Fitting a minibinder to a cyanobacterial phytochelatin synthase family protein

The surface covered here combines a short helix near the start of the target chain with neighboring loops, and it is rich in aromatic side chains. The target is a phytochelatin synthase family protein from Cyanophyceae, possibly just one domain of it, and the binder is a 63-residue protein with three helices. Nothing here is measured: structures and binding effects alike are computational predictions.

Target sequence: QSRQDYWHLSVQFVTQNNQAFCGVASSVMVLNALGINAPSAPEYAPYRVFTQSNFFSNEKTRQVVSPEVVSRRGMTLNQLGGLLASYNAKVRVYHASDTNLAEFRRLTVQNLKQPGNFVITNYLRKAIGQETGGHISPIAAYNERNDRFLILDVSRYKYPPVWVKAADLWRAMATVDSDSRKTRGFVFVSKN

Starting binder: SRRERLKQRLIDVFAEVLAAAREGGVISAEEMERLVRIAAIDAKGMTIEELEEMIEFYKRLLR

Predicted structure:
Amino acid sequence: QSRQDYWHLSVQFVTQNNQAFCGVASSVMVLNALGINAPSAPEYAPYRVFTQSNFFSNEKTRQVVSPEVVSRRGMTLNQLGGLLASYNAKVRVYHASDTNLAEFRRLTVQNLKQPGNFVITNYLRKAIGQETGGHISPIAAYNERNDRFLILDVSRYKYPPVWVKAADLWRAMATVDSDSRKTRGFVFVSKN
Amino acid sequence: SRRERLKQRLIDVFAEVLAAAREGGVISAEEMERLVRIAAIDAKGMTIEELEEMIEFYKRLLR
């Protein structure tokens, strides 16, 4: 239904550099789509653009969680929110345990209808029939007829964009992340 | 060469994605030009297999 988020994220679509960088890749897509001021990107001079290489270039961002930790363990939902906020994005973090399926669906559908607002989901792949572990990618669209969200999966070498039933995605987010001992969930991101 | 043809096809299909985003009002003409140039830089580093995969990927986005 919200075609603006789909196209906005599609033109910013990147493949995660490594298995641990799904959160970094998702953040890069969203921050670039929001037009937030990016660090220097020498490989694309004179253009300034977020890349997975320059994402940790400022100290404020590294203080949320280091690139070394992320390379070993990925990132938690709260770390994702903190990393985005370190670039002055407006962030709302929702752990699945603090919501329910109906609330997730309602809030996310409303967010997808608002220009300049993006949703990143953190979910367990196995709970939606995929291989494997926890994952992070943006939600780009909702299909009201079959109650499915479109995930733009940053592991483009493993999965294409996939339509996932809202109930299945909810259960995948309601799983516990052993690194945080909290459930997974979703974040809303906009420009301040 | 085959590689040069695939790089051009990738840029052409990505330009269709950009045109859709432009028509939707989410990017400016300046942003579109910038994104095309960035994609061209990225394409220089892709293998033939990567180019073929990305062409198919962008085609899928256009459906």
């Amino acid at each position: 239904q919200s075609r603006q988020d789909y196209w906005h994220l599609s033109v910013q679509f990147v493949t995660q550099n490594n298995q641990a960088f799904c959160g970094v890749a998702s953040s890069v897509m969203v921050l670039n789509a929001l037009g937030i001021n990016a660090p220097s990107a020498p490989e694309y001079a004179p253009y300034r653009v977020f890349t997975q290489s320059n994402f940790f270039s400022n100290e404020k961002t590294r203080q949320v969680v280091s690139p070394e930790v992320v390379s070993r363990r990925g990132m938690t939902l709260n770390q994702l929110g903190g990393l985005l906020a370190s670039y002055n994005a407006k962030v709302r973090v929702y752990h699945a345990s603090d919501t329910n399926l109906a609330e997730f669906r309602r809030l996310t559908v409303q967010n997808l209808k608002q220009p300049g607002n993006f949703v990143i989901t953190n979910y367990l792949r196995k709970a939606i029939g995929q291989e494997t572990g926890g994952h992070i990618s943006p939600i780009a669209a909702y299909n009201e007829r079959n109650d499915r969200f479109l995930i733009l999966d940053v592991s483009r070498y493993k999965y294409p964009p996939v339509w996932v039933k809202a109930a299945d995605l909810w259960r995948a987010m309601a799983t516990v992340d052993s690194d945080s001992r909290k459930t997974r969930g979703f974040v809303f991101v906009s420009k301040n | 060469s085959r590689r040069e043809r695939l790089k051009q096809r990738l840029i052409d299909v990505f330009a269709e994605v950009l045109a859709a985003a432009r028509e939707g009002g989410v990017i400016s003409a300046e942003e579109m030009e910038r994104l095309v140039r960035i994609a061209a830089i990225d394409a220089k580093g892709m293998t033939i297999e990567e180019l073929e995969e990305m062409i198919e990927f962008y085609k899928r986005l256009l459906r």

The binder's first helix lies against target W7 and V11, its second against target Y44 and Y47, and its third against target Y6, W7, F13, R156 and P161. Each round changes the running best, initially this starting design, and is compared with it.

Round 1 swaps R to Y at position 34 and I to F at position 38, second-helix residues that rest on target Y47 and Y44, respectively. The predicted effect on binding is unfavorable. The binder sits differently, with Y34 hydrogen bonding to the backbone of target F13 and F38 against target R156. The two rings may not fit the original arrangement, though neither can be blamed individually.

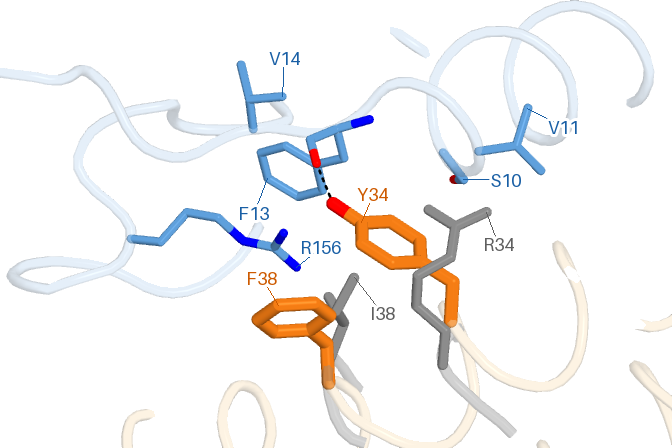
R to Y at position 34 and I to F at position 38 near target F13 and R156, with the old binder laid onto the new pose, old side chains gray, new ones orange and target residues blue. These views use one predicted model apiece and draw its polar contacts as dashes; the text counts only contacts that most of the models share.

Round 2 swaps V to G at position 17, which contacts target W7, and R to I at position 60, which only grazes target P160. The binder's predicted hold is weaker. G17 hardly reaches W7, I60 finds no lasting partner, and binder L18 and A20 lose their contacts. Glycine removes nonpolar surface and tends to loosen helices, a plausible cost, although the other swap may contribute.

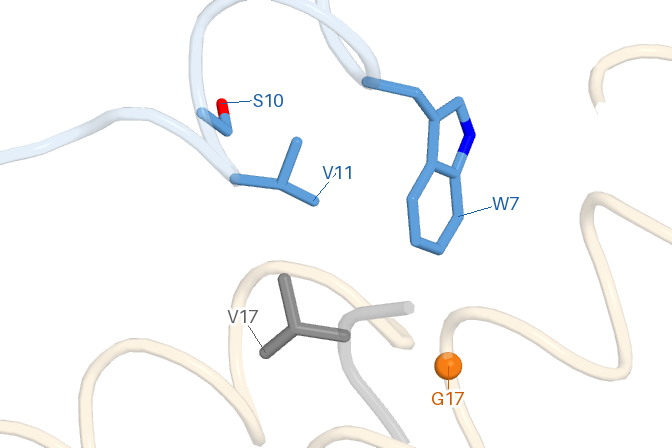
V to G at position 17, beside target W7, S10 and V11.

Round 3 swaps L to W at position 18 and A to L at position 20, first-helix residues touching target V11 and W7, respectively. The variant is modelled as a severely compromised binder. It has no reliable placement on the target, so there are no contacts to explain the result. Crowding from either larger side chain is one possibility.

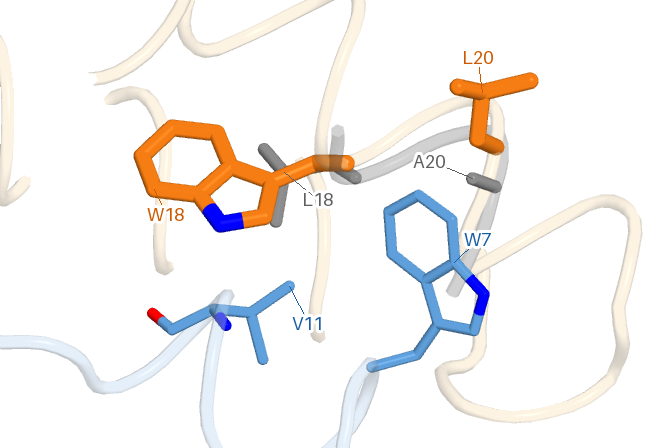
L to W at position 18 and A to L at position 20, with target W7 and V11.

Round 4 swaps V to W at position 17, the first-helix contact with target W7. The design is predicted to bind much more weakly. W17 reaches target Y6, W7 and S10, but binder F14 leaves target V11, binder L61 stops nestling against Y6, and the backbone of binder V26 loses its hydrogen bond to target H8. The large ring seems to make its contacts at its neighbors' expense.

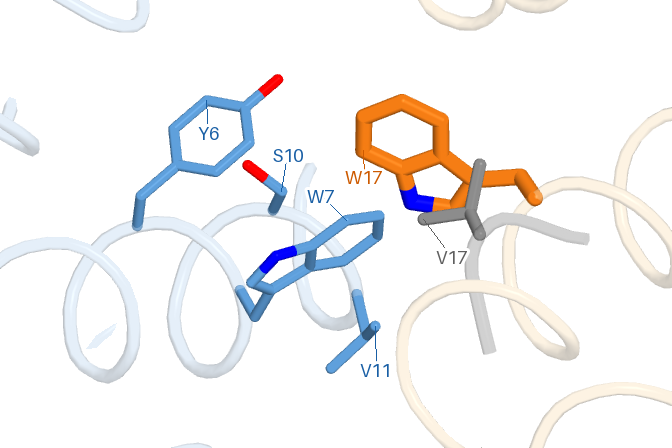
V to W at position 17, among target Y6, W7, S10 and V11.

Round 5 swaps R to L at position 37, beside target Y47, and L to F at position 61, which touches target Y6 and hydrogen bonds to it through the backbone. Predicted engagement falls far below the running best. L37 keeps Y47, and F61 covers Y6, W7 and S10, but the backbone bonds from binder positions 61 and 26 disappear. A rigid ring may fit poorly here, though the two swaps cannot be separated.

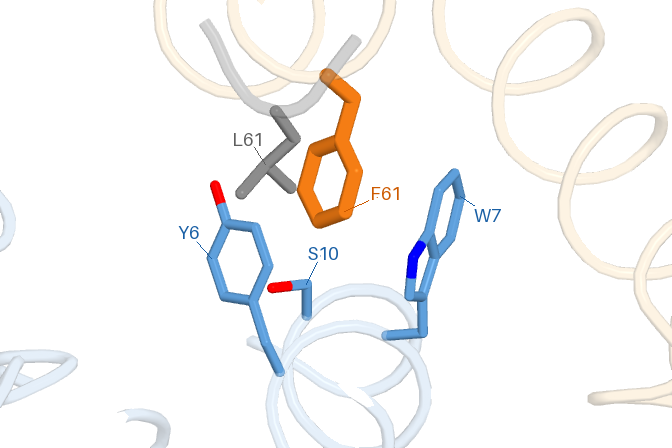
L to F at position 61 near target Y6, W7 and S10, with the old binder laid onto the new pose.

Round 6 swaps A to S at position 21, a small first-helix residue against target W7. The computed effect is strongly unfavorable. S21 still touches W7, while binder L35 loses target V11. The contacts say little about so large a drop, but burying a hydroxyl without a hydrogen bond partner could be costly.

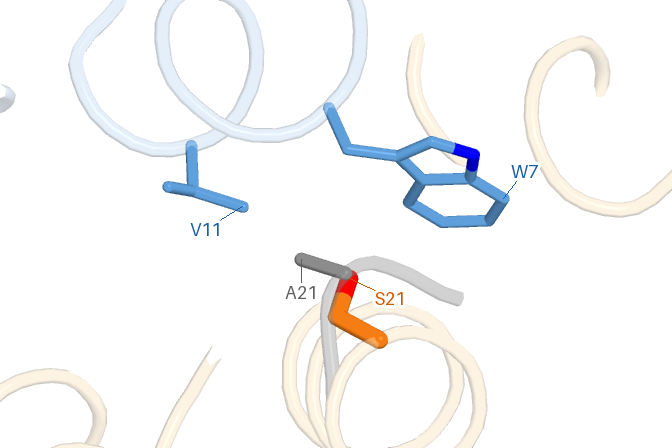
A to S at position 21, next to target W7 and V11.

Round 7 swaps V to L at position 17 and L to Y at position 62, both in contact with target W7. The predicted hold is much weaker. L17 spreads over target W7, S10 and V11, while Y62 gives up W7 and just brushes target Y6. Either extra bulk at 17 or the lost contact at 62 could be responsible.

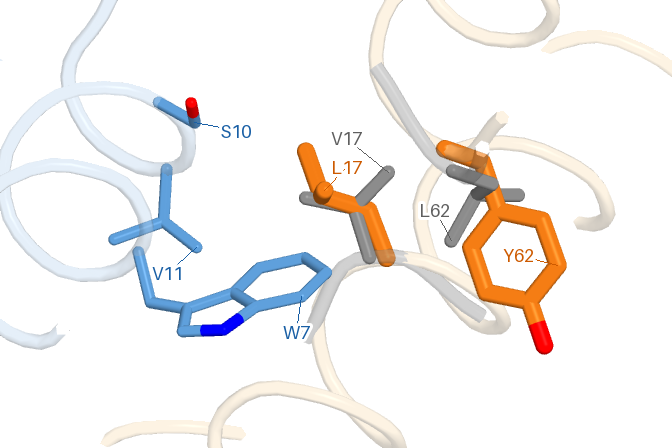
V to L at position 17 and L to Y at position 62, with target W7, S10 and V11.

Round 8 swaps A to V at position 20, also against target W7. The variant is modelled as an improved binder and becomes the running best. V20 keeps that contact, and binder E53 gains a salt bridge to target R156, although binder M54 leaves R156 and binder V26 loses its backbone bond to target H8. A modest increase in nonpolar surface probably suits the broad tryptophan ring, and the distant salt bridge may help too.

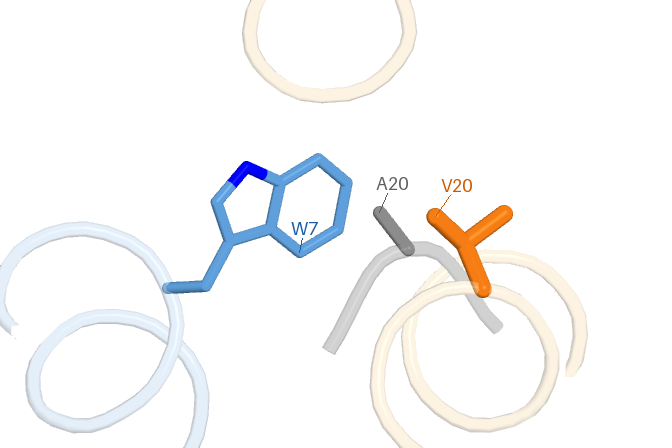
A to V at position 20, beside target W7.

Round 9 swaps E to L at position 53, the third-helix residue paired with target R156. The design is predicted to bind far more weakly. The binder shifts to another pose, putting L53 against target R3, Y6 and W163. Leucine cannot replace the charge pairing, which suggests that the salt bridge helps set the binder's position.

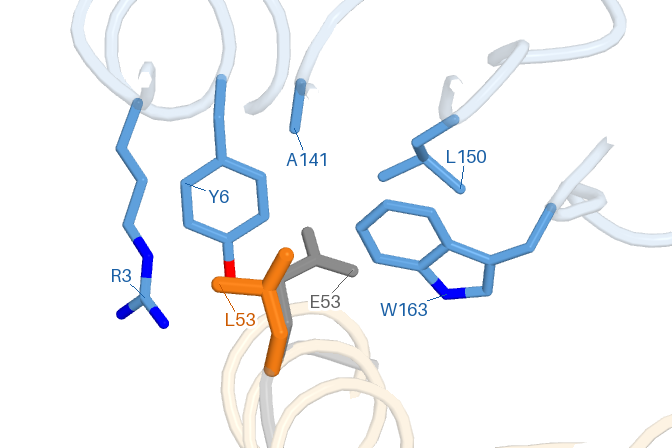
E to L at position 53 near target R3, Y6 and W163, with the old binder laid onto the new pose.

Round 10 swaps G to R at position 24, which skims target Q4, and R to M at position 34, which rests on target Y47. Predicted engagement improves, and both swaps join V20 in the running best. R24 lies against target W7, and M34 touches target V49 as well as Y47, while binder F14 and L35 let go of target V11. Arginine stacks well on aromatic rings and flexible methionine suits a nonpolar patch, so either or both may account for the gain.

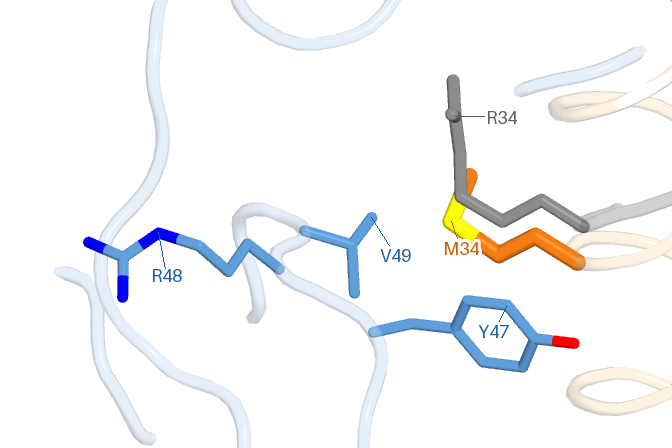
R to M at position 34, beside target Y47, R48 and V49.

Round 11 makes two third-helix swaps: F to Y at position 57, which touches target S10, F13 and P161, and L to R at position 61, which now touches target Y6, W7 and S10. The predicted effect is strongly unfavorable. Y57 contacts R156 and P161 on the target, R61 retains only Y6, and binder E53 loses its salt bridge. Added polarity at either position may disturb this largely nonpolar contact.

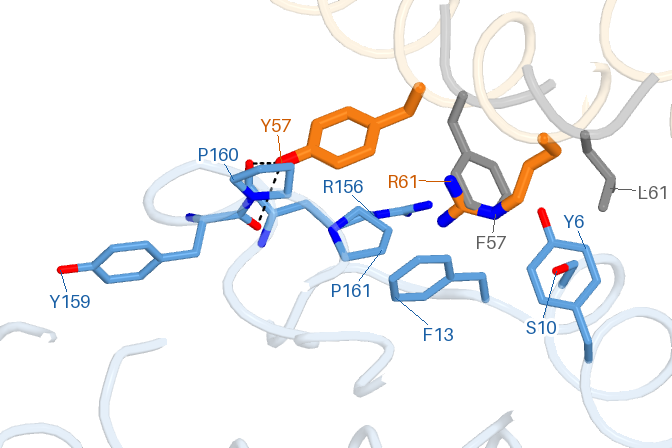
F to Y at position 57 and L to R at position 61, with target Y6, S10, F13, R156 and P161.

Round 12 swaps V to Y at position 17, against target W7, and M to D at position 34, against target Y47 and V49. The predicted hold is far weaker. No trustworthy pose emerges to explain why. Bulk at 17 would echo round 4, but a short, charged aspartate is also an unlikely substitute for methionine.

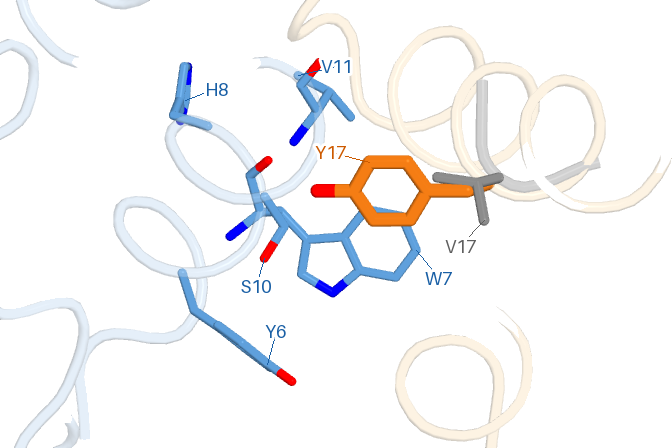
V to Y at position 17 near target Y6, W7 and S10, with the variant laid onto the earlier design's pose.

Round 13 swaps V to E at position 26, a loop residue touching target W7 and H8. The variant is modelled as a compromised binder. E26 hydrogen bonds to the backbone of target Y6, W7 and H8, but also sits close to target D5. Repulsion between the two acids, plus the cost of shedding water, may outweigh the new bonds.

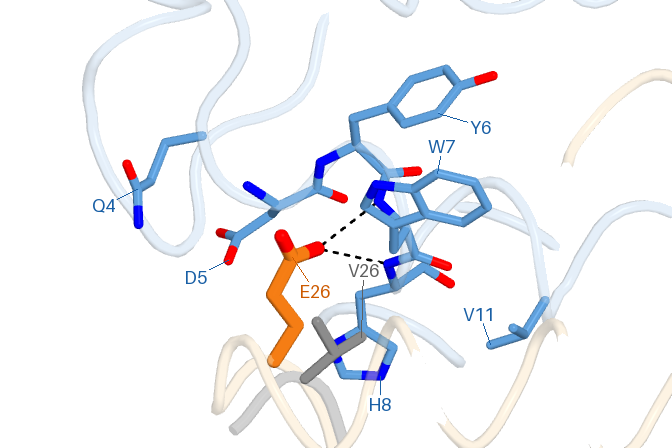
V to E at position 26, among target D5, Y6, W7 and H8.

Round 14 swaps L to E at position 61, the contact with target Y6, W7 and S10. The design is expected to bind much more weakly. E61 hydrogen bonds to Y6 and S10 but loses W7, and the salt bridge from binder E53 goes too. With this swap made alone, the result suggests that polar bonds do not repay the loss of a nonpolar side chain here.

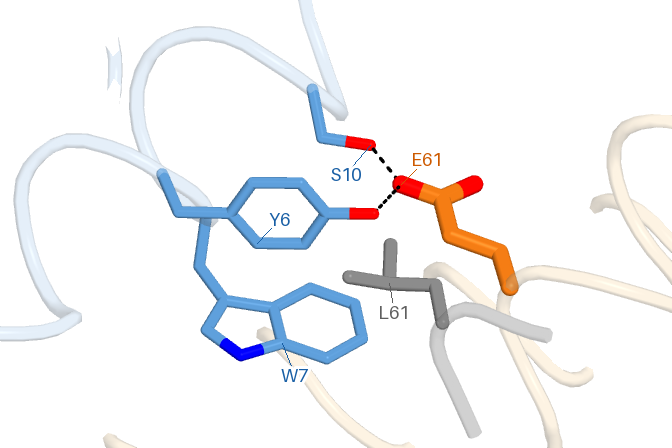
L to E at position 61, beside target Y6, W7 and S10.

Round 15 swaps L to M at position 61, starting from the same contacts with target Y6, W7 and S10. Predicted engagement is comparable, and the running best keeps its leucine. M61 preserves those contacts, and binder M54 returns to target R156. Similar size and nonpolar character probably make methionine a fair substitute.

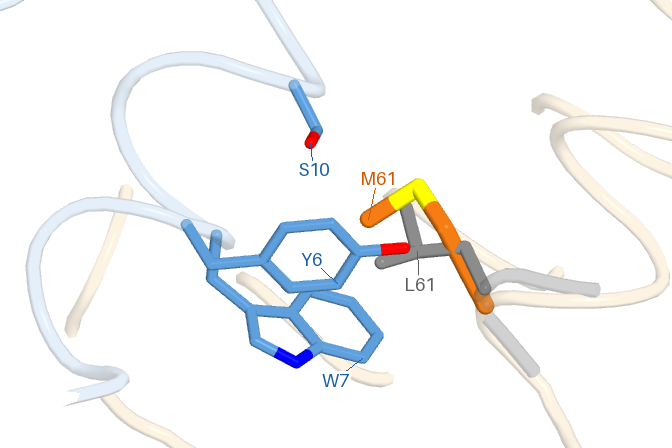
L to M at position 61, beside target Y6, W7 and S10.

The best design overall comes from round 10 and carries A to V at position 20, G to R at position 24 and R to M at position 34. It is predicted to bind far better than the start, with a confidently modelled interface.

Final binder: SRRERLKQRLIDVFAEVLAVARERGVISAEEMEMLVRIAAIDAKGMTIEELEEMIEFYKRLLR

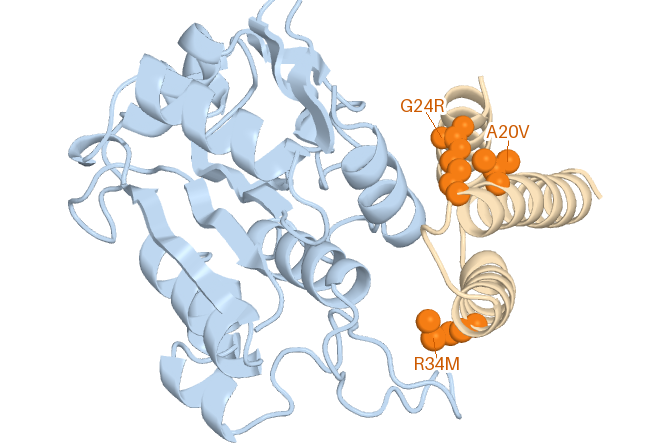
The whole final complex, with the target pale blue, the binder pale orange and side chains that differ from the start as orange spheres.

The predictions favor surrounding target W7 with compact nonpolar side chains, namely binder V17, V20, A21 and V26, joined by the long R24. Binder L18 covers target V11. On the second helix, M34, R37, I38 and I41 cover target Y44, Y47 and V49, with binder D42 hydrogen bonding to Y44, though most of these were never varied alone. On the third, the favored arrangement is an acid at 53 facing target R156, phenylalanine at 57 against target F13 and P161, and leucine or methionine at 61.

The same predictions argue against a large ring at binder position 17, a hydroxyl at 21, an acid at 26 beside target D5, losing the acid at 53, and adding charge at 61. Extra contacts from a new side chain are a poor guide on this surface unless the rest of the interface still fits.